Reviewing a minibinder against a cupin domain-containing protein

A glycine lies in one strand of the target, a cupin domain-containing protein from Pseudomonadota, and hydrogen-bonds backbone to backbone with the last residue of a 64-residue minibinder. Every structure and binding effect described here is computed rather than measured.

Target: MTGPKIYRWSELPREDVRPGVSRTAFRGENSVMVMNWLEPGMEKRPHSHPFEQLAYILSGRVRFEIGDEVVEVGAGEVLRIPPDVVHCGEAMGDEVAVNLDVFAPPRADYLHLTRYQDEDFG

Starting binder: MTREELIEKYKDRLEYGATLKDPETGKDYLYKIDLDDDNNLILYVYDEDGNLVKEIPVDPDDNV

Predicted complex (target, then binder):
Amino acid sequence: MTGPKIYRWSELPREDVRPGVSRTAFRGENSVMVMNWLEPGMEKRPHSHPFEQLAYILSGRVRFEIGDEVVEVGAGEVLRIPPDVVHCGEAMGDEVAVNLDVFAPPRADYLHLTRYQDEDFG
Amino acid sequence: MTREELIEKYKDRLEYGATLKDPETGKDYLYKIDLDDDNNLILYVYDEDGNLVKEIPVDPDDNV
Repeated sequence: MTGPKIYRWSELPREDVRPGVSRTAFRGENSVMVMNWLEPGMEKRPHSHPFEQLAYILSGRVRFEIGDEVVEVGAGEVLRIPPDVVHCGEAMGDEVAVNLDVFAPPRADYLHLTRYQDEDFG
Repeated sequence: MTREELIEKYKDRLEYGATLKDPETGKDYLYKIDLDDDNNLILYVYDEDGNLVKEIPVDPDDNV
């Protein structure tokens, strides 16, 4: 029987971004979700972009530097990073942190991450 | 890093282009990442007539 196609995060193509940081993504027409695996000891990379970022921590803890503020975010917690604010995330403790980022509209520079969905969009 | 090394490193991004509909205009735009003459990653945006309308610098390592 036909129904919506179900994807499993653990089976999606994963990309290594930099030491200790890997990711995969899943998108709709107007948004993208990016799942990040952040290893303790990961390379930090301060950066900014002209669009907001909604960050949800699925497991572990992440230290975010956001402008001049520093916050630590754990499982079940969310935050919004405003456009154009320099920010940097870093896994804390001894375990991999898992963080889901949401962007709307989809980040065009991330579209290669959702290539596996291309037939679903026609 | 040499140009050849960059091409191999970012091959999945450089060999891919995709269309997104702009919600404000309702038009489709083609987005492609490529290396410029200085070996920087640039997101090139083309309109439906194939005209280049935007170039956006890409930091391939910015994430989280």

That glycine is the target's G89, and its partner is the binder's V64. The binder's tail lies among target residues R18, R23, N36, R45 and H47, while its body rests on the stretch from P106 to D118. The starting design is the first lead.

Round 1 tries N63S in the tail. The asparagine contacts the target's V17 and hydrogen-bonds to R18, R23, N36 and Y110. With N63S introduced, predicted affinity holds about steady, and the lead is unchanged. Serine keeps the bonds to R18 and N36, so the others appear dispensable, or are offset by V64 newly touching the target's F64.

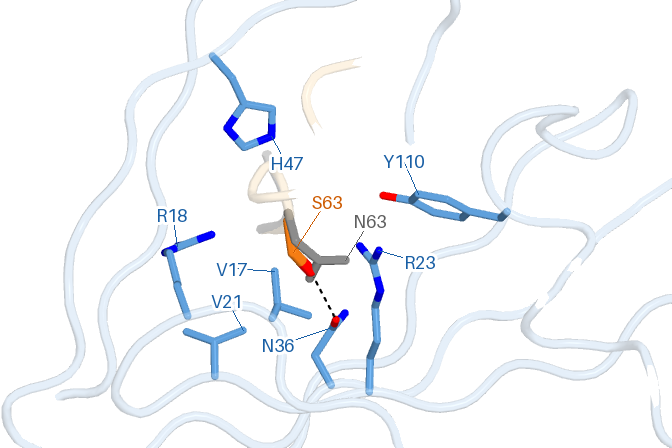
N63S near target R18, R23, N36 and Y110, with the old side chain gray, the new one orange and target residues blue. Here and below, any dashes link polar atoms that lie close in one sampled model; a bond that most other predictions lack is treated as absent in the text.

Round 2 combines R13Y in the first helix with L43F in the third strand. R13 forms a salt bridge with the target's E15 and lies against H112, near R23; L43 touches A108. If both are introduced, binding is expected to weaken. No reliable pose emerges, so crowding by either ring is only a guess.

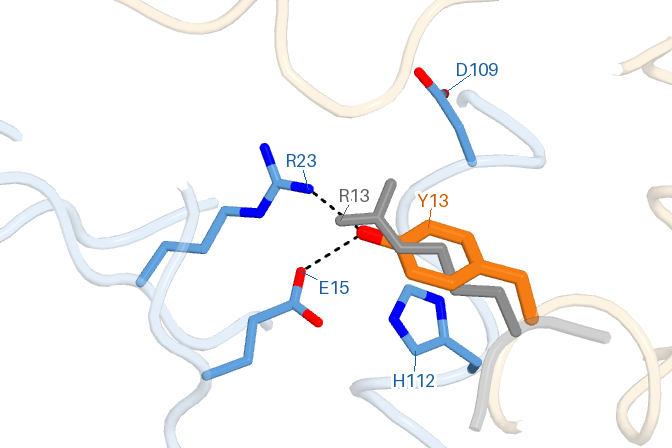
R13Y with target E15, R23, D109 and H112.

Round 3 pairs A18V with D62H. A18 touches the target's L111, while D62 rests on H47 and pairs with R107, close to the like-charged D109. The variant's affinity is estimated to be lower than the current lead's. Its placement is uncertain, though losing an acid beside R107 could contribute.

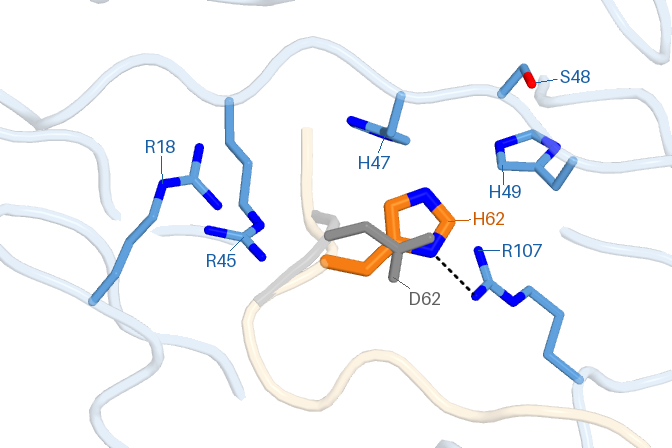
D62H with target R45, H47, H49 and R107.

Round 4 tests Y16F and I33T. Y16 lies across the target's L111, H112, R115 and D118, hydrogen-bonding to the last, and I33 touches D109. The prediction marks this as probably a worse binder. The complex cannot be modelled confidently; the missing tyrosine hydroxyl and the smaller residue at 33 are both possible causes.

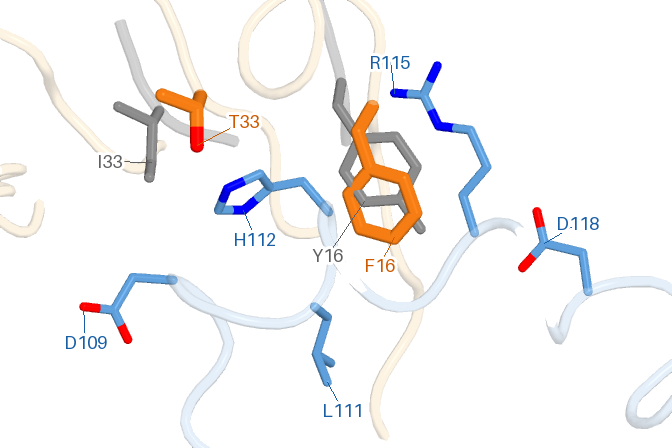
Y16F and I33T with target D109, L111, H112, R115 and D118.

Round 5 introduces L20W and P60D. L20, in the first strand, meets the target's P106, A108 and L111, while P60 only grazes V17 and R23. The bottom line is poorer predicted binding. Without a dependable pose, added bulk cannot be separated from the loss of proline's rigidity.

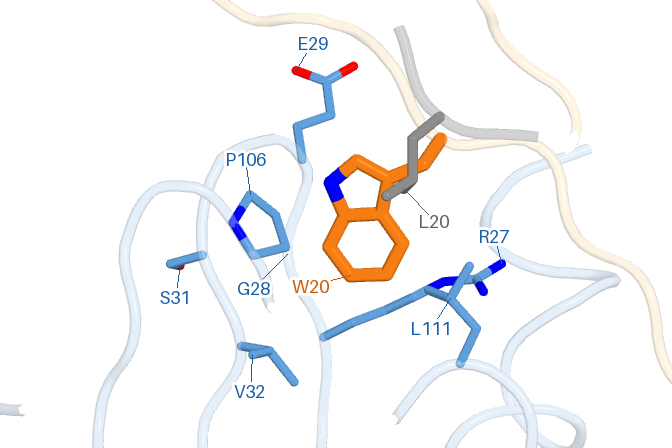
L20W with target R27, P106 and L111.

Round 6 makes D59Y and D62T, replacing the acids that pair with the target's R45 and R107, respectively. Under these substitutions, modelled binding is worse. The binding mode is unresolved, but removing negative charge from a tail surrounded by arginines is a plausible cost.

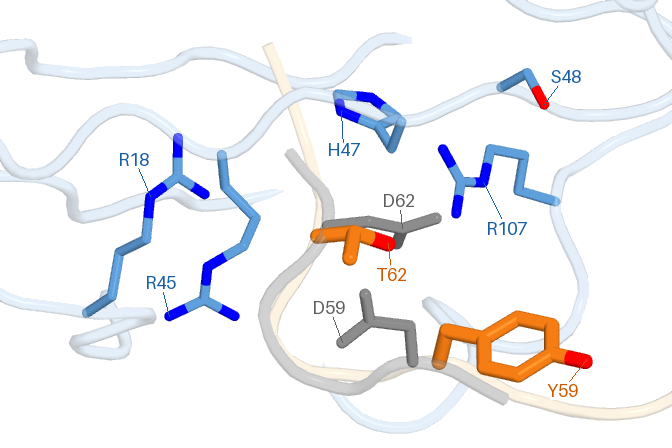
D59Y and D62T with target R18, R45, H47 and R107.

Round 7 couples L20Y with N63Q, changing the leucine against the target's P106, A108 and L111 and the asparagine bonded to R18, R23, N36 and Y110. With these introduced, predicted affinity falls. Both side chains grow and may fit less well, but no trustworthy structure shows it.

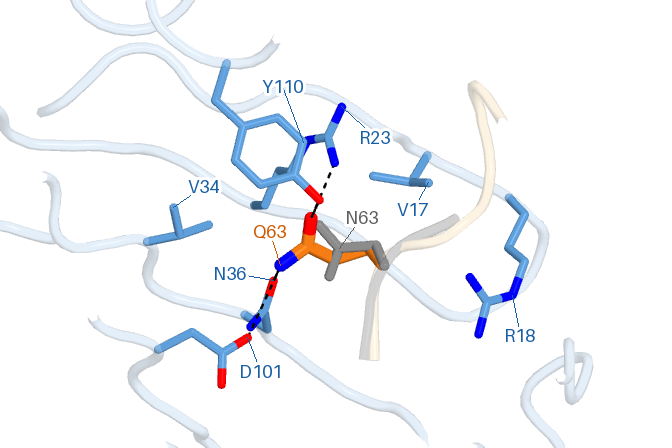
N63Q with target R18, R23, N36 and Y110.

Round 8 tries I33H alone, in the second strand, where isoleucine touches the target's D109. If I33H is introduced, binding is predicted to improve, and this variant becomes the current lead. Histidine still lies against D109, the binder's L43 now joins it, and R13 hydrogen-bonds to the D109 backbone, although N63 packs less against R23. A polar ring probably suits this acidic neighbor better than a hydrocarbon does.

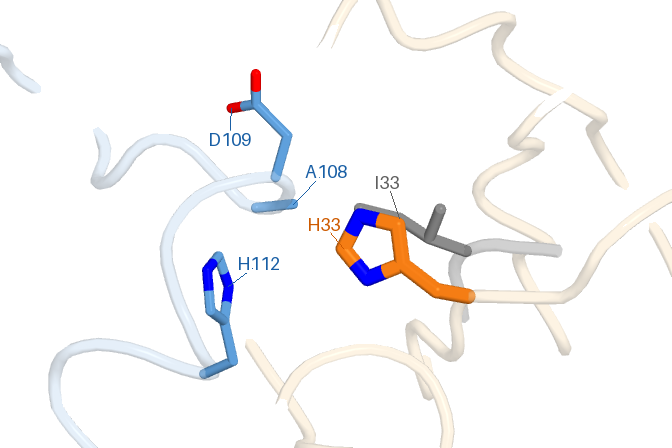
I33H with target A108, D109 and H112.

Round 9 combines R13M and H33N. Both original residues engage the target's D109, and R13 also rests on H112. The variant's estimated affinity is below that of the current lead. Methionine retains H112 but loses the hydrogen bond, asparagine only brushes A108 and D109, and the binder's L20 leaves A108. A looser hold on this loop likely outweighs a new backbone bond from P60 to the target's R23.

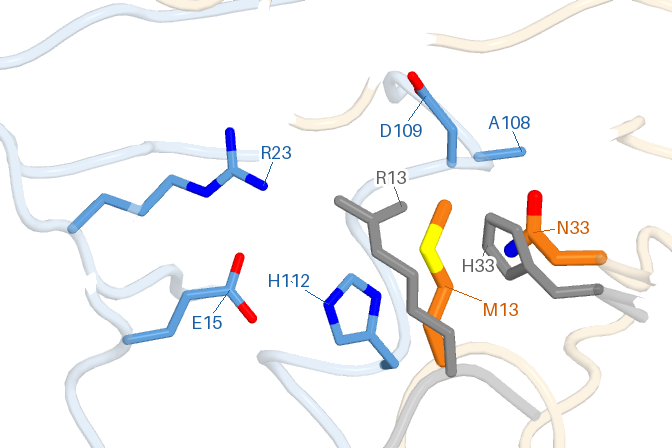
R13M and H33N with target A108, D109 and H112.

Round 10 pairs D62E with N63S. In the current lead, D62 only rests on the target's H47, while N63 bonds to R18, R23, N36 and Y110. The prediction reads as probably a better binder, and both substitutions carry forward. E62 keeps H47, forms a salt bridge with R107 and bonds through its backbone to R23; S63 holds R18 and N36. Since N63S alone was neutral on the starting design, glutamate's longer reach is the likelier explanation, though it is never tested alone.

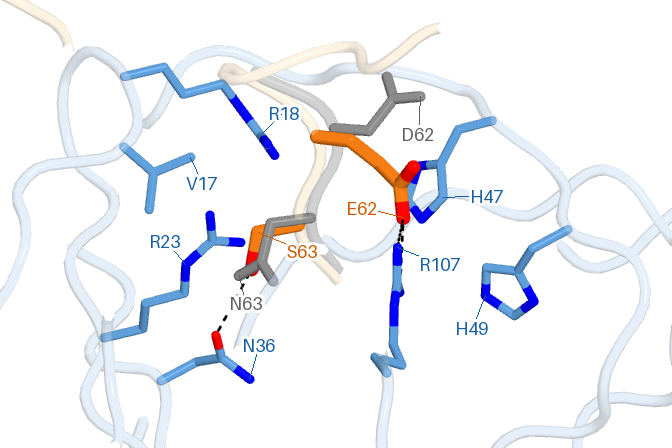
D62E and N63S with target R18, R23, N36, H47 and R107.

Round 11 tests K21P and D61E. K21 has no consistent target contact, while D61 lies against the target's R18 and R45, with a backbone bond to R18. On balance, predicted binding is essentially unaffected, and the current lead stays. P21 makes no steady contact either. E61 adds a salt bridge with R45 but approaches the target's acidic E43, and the binder's V58 leaves D109, so gains and losses may cancel.

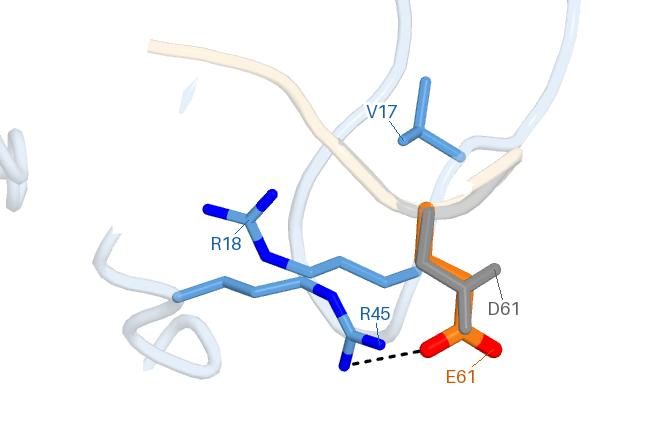
D61E with target V17, R18 and R45.

Round 12 introduces Y31W and E48K. Y31 touches the target's A108, and E48 has no regular partner. Under this pair, computed binding is worse. Tryptophan still touches A108 and lysine finds no lasting contact, so the contacts leave the decline unexplained.

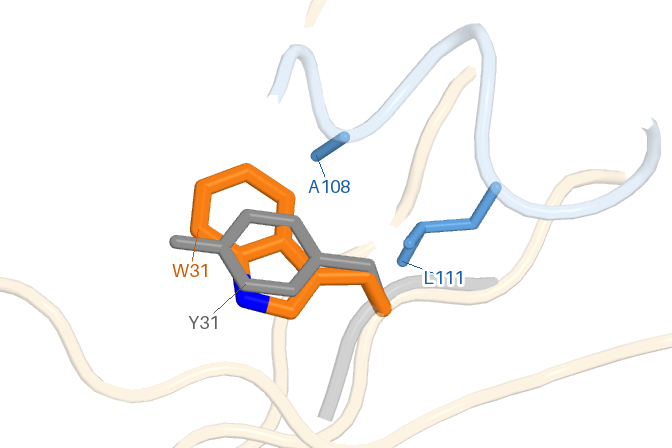
Y31W with target A108 and L111.

Round 13 makes L20R and D61E. L20 sits on the target's P106, A108 and L111, and D61 lies against R18 and R45. With both introduced, predicted affinity rises, and the variant becomes the current lead. E61 again pairs with R45, and the binder's Y31 gains L111. R20 gives up leucine's packing and sits near the target's like-charged R27. The neutral result of round 11 hints that L20R matters, but its own contacts do not explain a benefit.

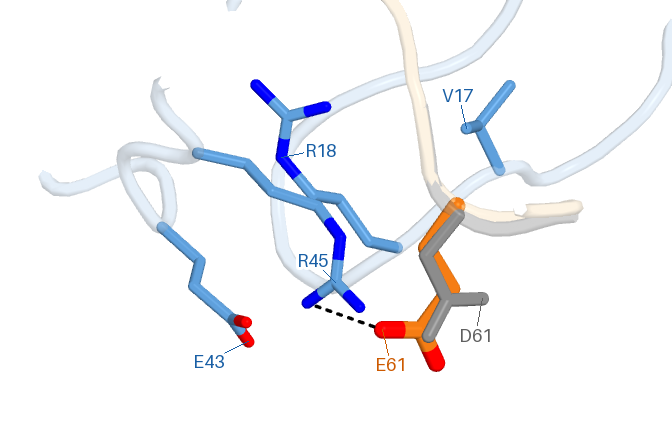
D61E with target R18, E43 and R45.

Round 14 combines R13K and E61S. R13 bonds to the backbone of the target's D109 and rests on H112, while E61 pairs with R45. If both are introduced, binding is expected to weaken sharply. Lysine keeps H112 and pairs with the target's E15 but loses D109. Serine offers R45 only a hydrogen bond, and the binder's E62 loses its bridge to R107. A new salt bridge from the binder's own E15 to the target's R115 apparently cannot compensate.

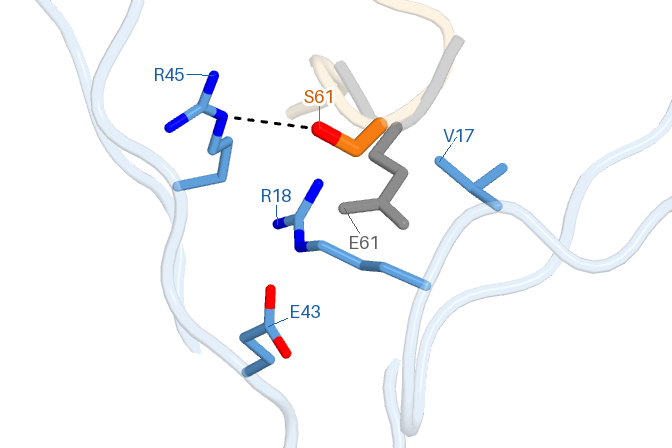
E61S with target R18, E43 and R45.

Round 15 tries R20L and E62D, restoring starting residues. R20 lies near the target's R27, and E62 engages R23, H47 and R107. The variant's affinity is estimated to be far below the current lead's. Leucine regains A108 and L111, while the shorter aspartate pairs with R45 instead of R107. Losing R107 may be the cost, as in round 14, but neither substitution is isolated.

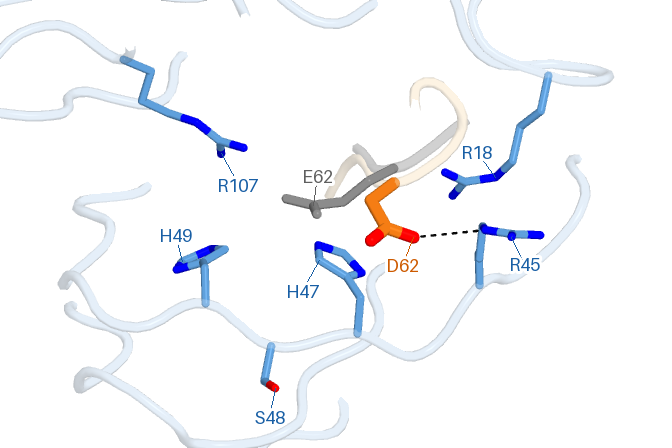
E62D with target R45, H47 and R107.

Round 16 tests L43N, where leucine packs against the target's A108 and D109. The prediction points to a probably weaker binder. Asparagine barely reaches A108, and the binder's V64 loses the target's F64. Leucine's nonpolar bulk likely helps seat the binder on this loop.

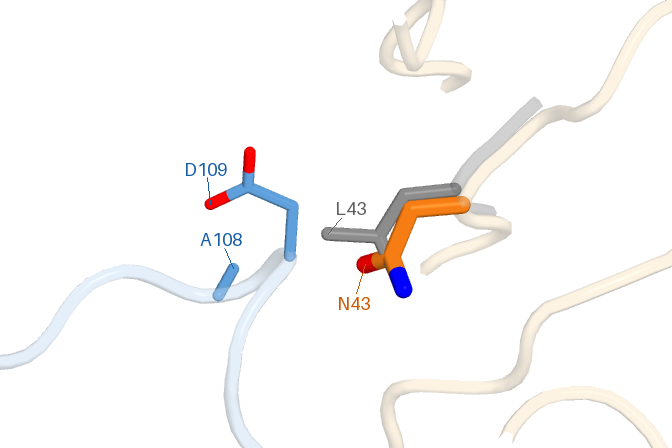
L43N with target A108 and D109.

The best design is the round 13 variant, carrying L20R, I33H, D61E, D62E and N63S. It is predicted to bind far better than the start, with a confidently modelled interface.

Final binder: MTREELIEKYKDRLEYGATRKDPETGKDYLYKHDLDDDNNLILYVYDEDGNLVKEIPVDPEESV

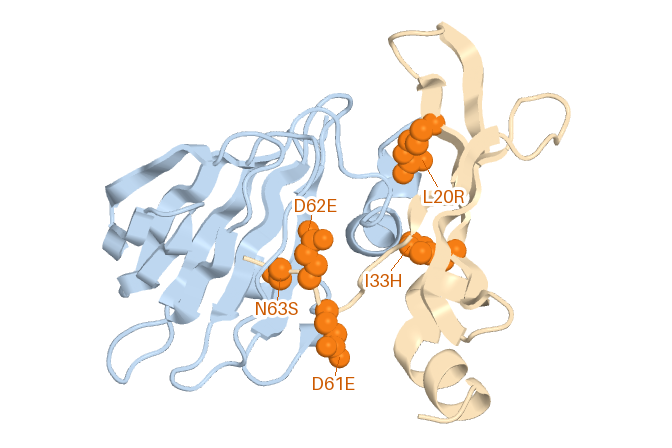
The final complex, with the target pale blue, the binder pale orange and side chains that differ from the start as orange spheres.

The predictions favor an acidic tail for this target: aspartate at binder position 59 and glutamate at 61 facing R45, and glutamate at 62 reaching R107. Serine suffices at 63, and valine at 64, never varied, meets the target's L38, F64 and G89. Around the target's D109, they favor histidine at 33, nonpolar leucine at 43 and arginine at 13 to bond with the backbone. The binder's Y16 and Y31 cover the patch from A108 to D118, and arginine is retained at 20 for reasons that remain unclear.

The predictions discourage a polar replacement such as asparagine at 43. More tentatively, because these substitutions all come in pairs, they discourage removing the tail's acids, shortening E62, replacing R13 or Y16, and placing bulkier aromatics at 20, 31 or 43.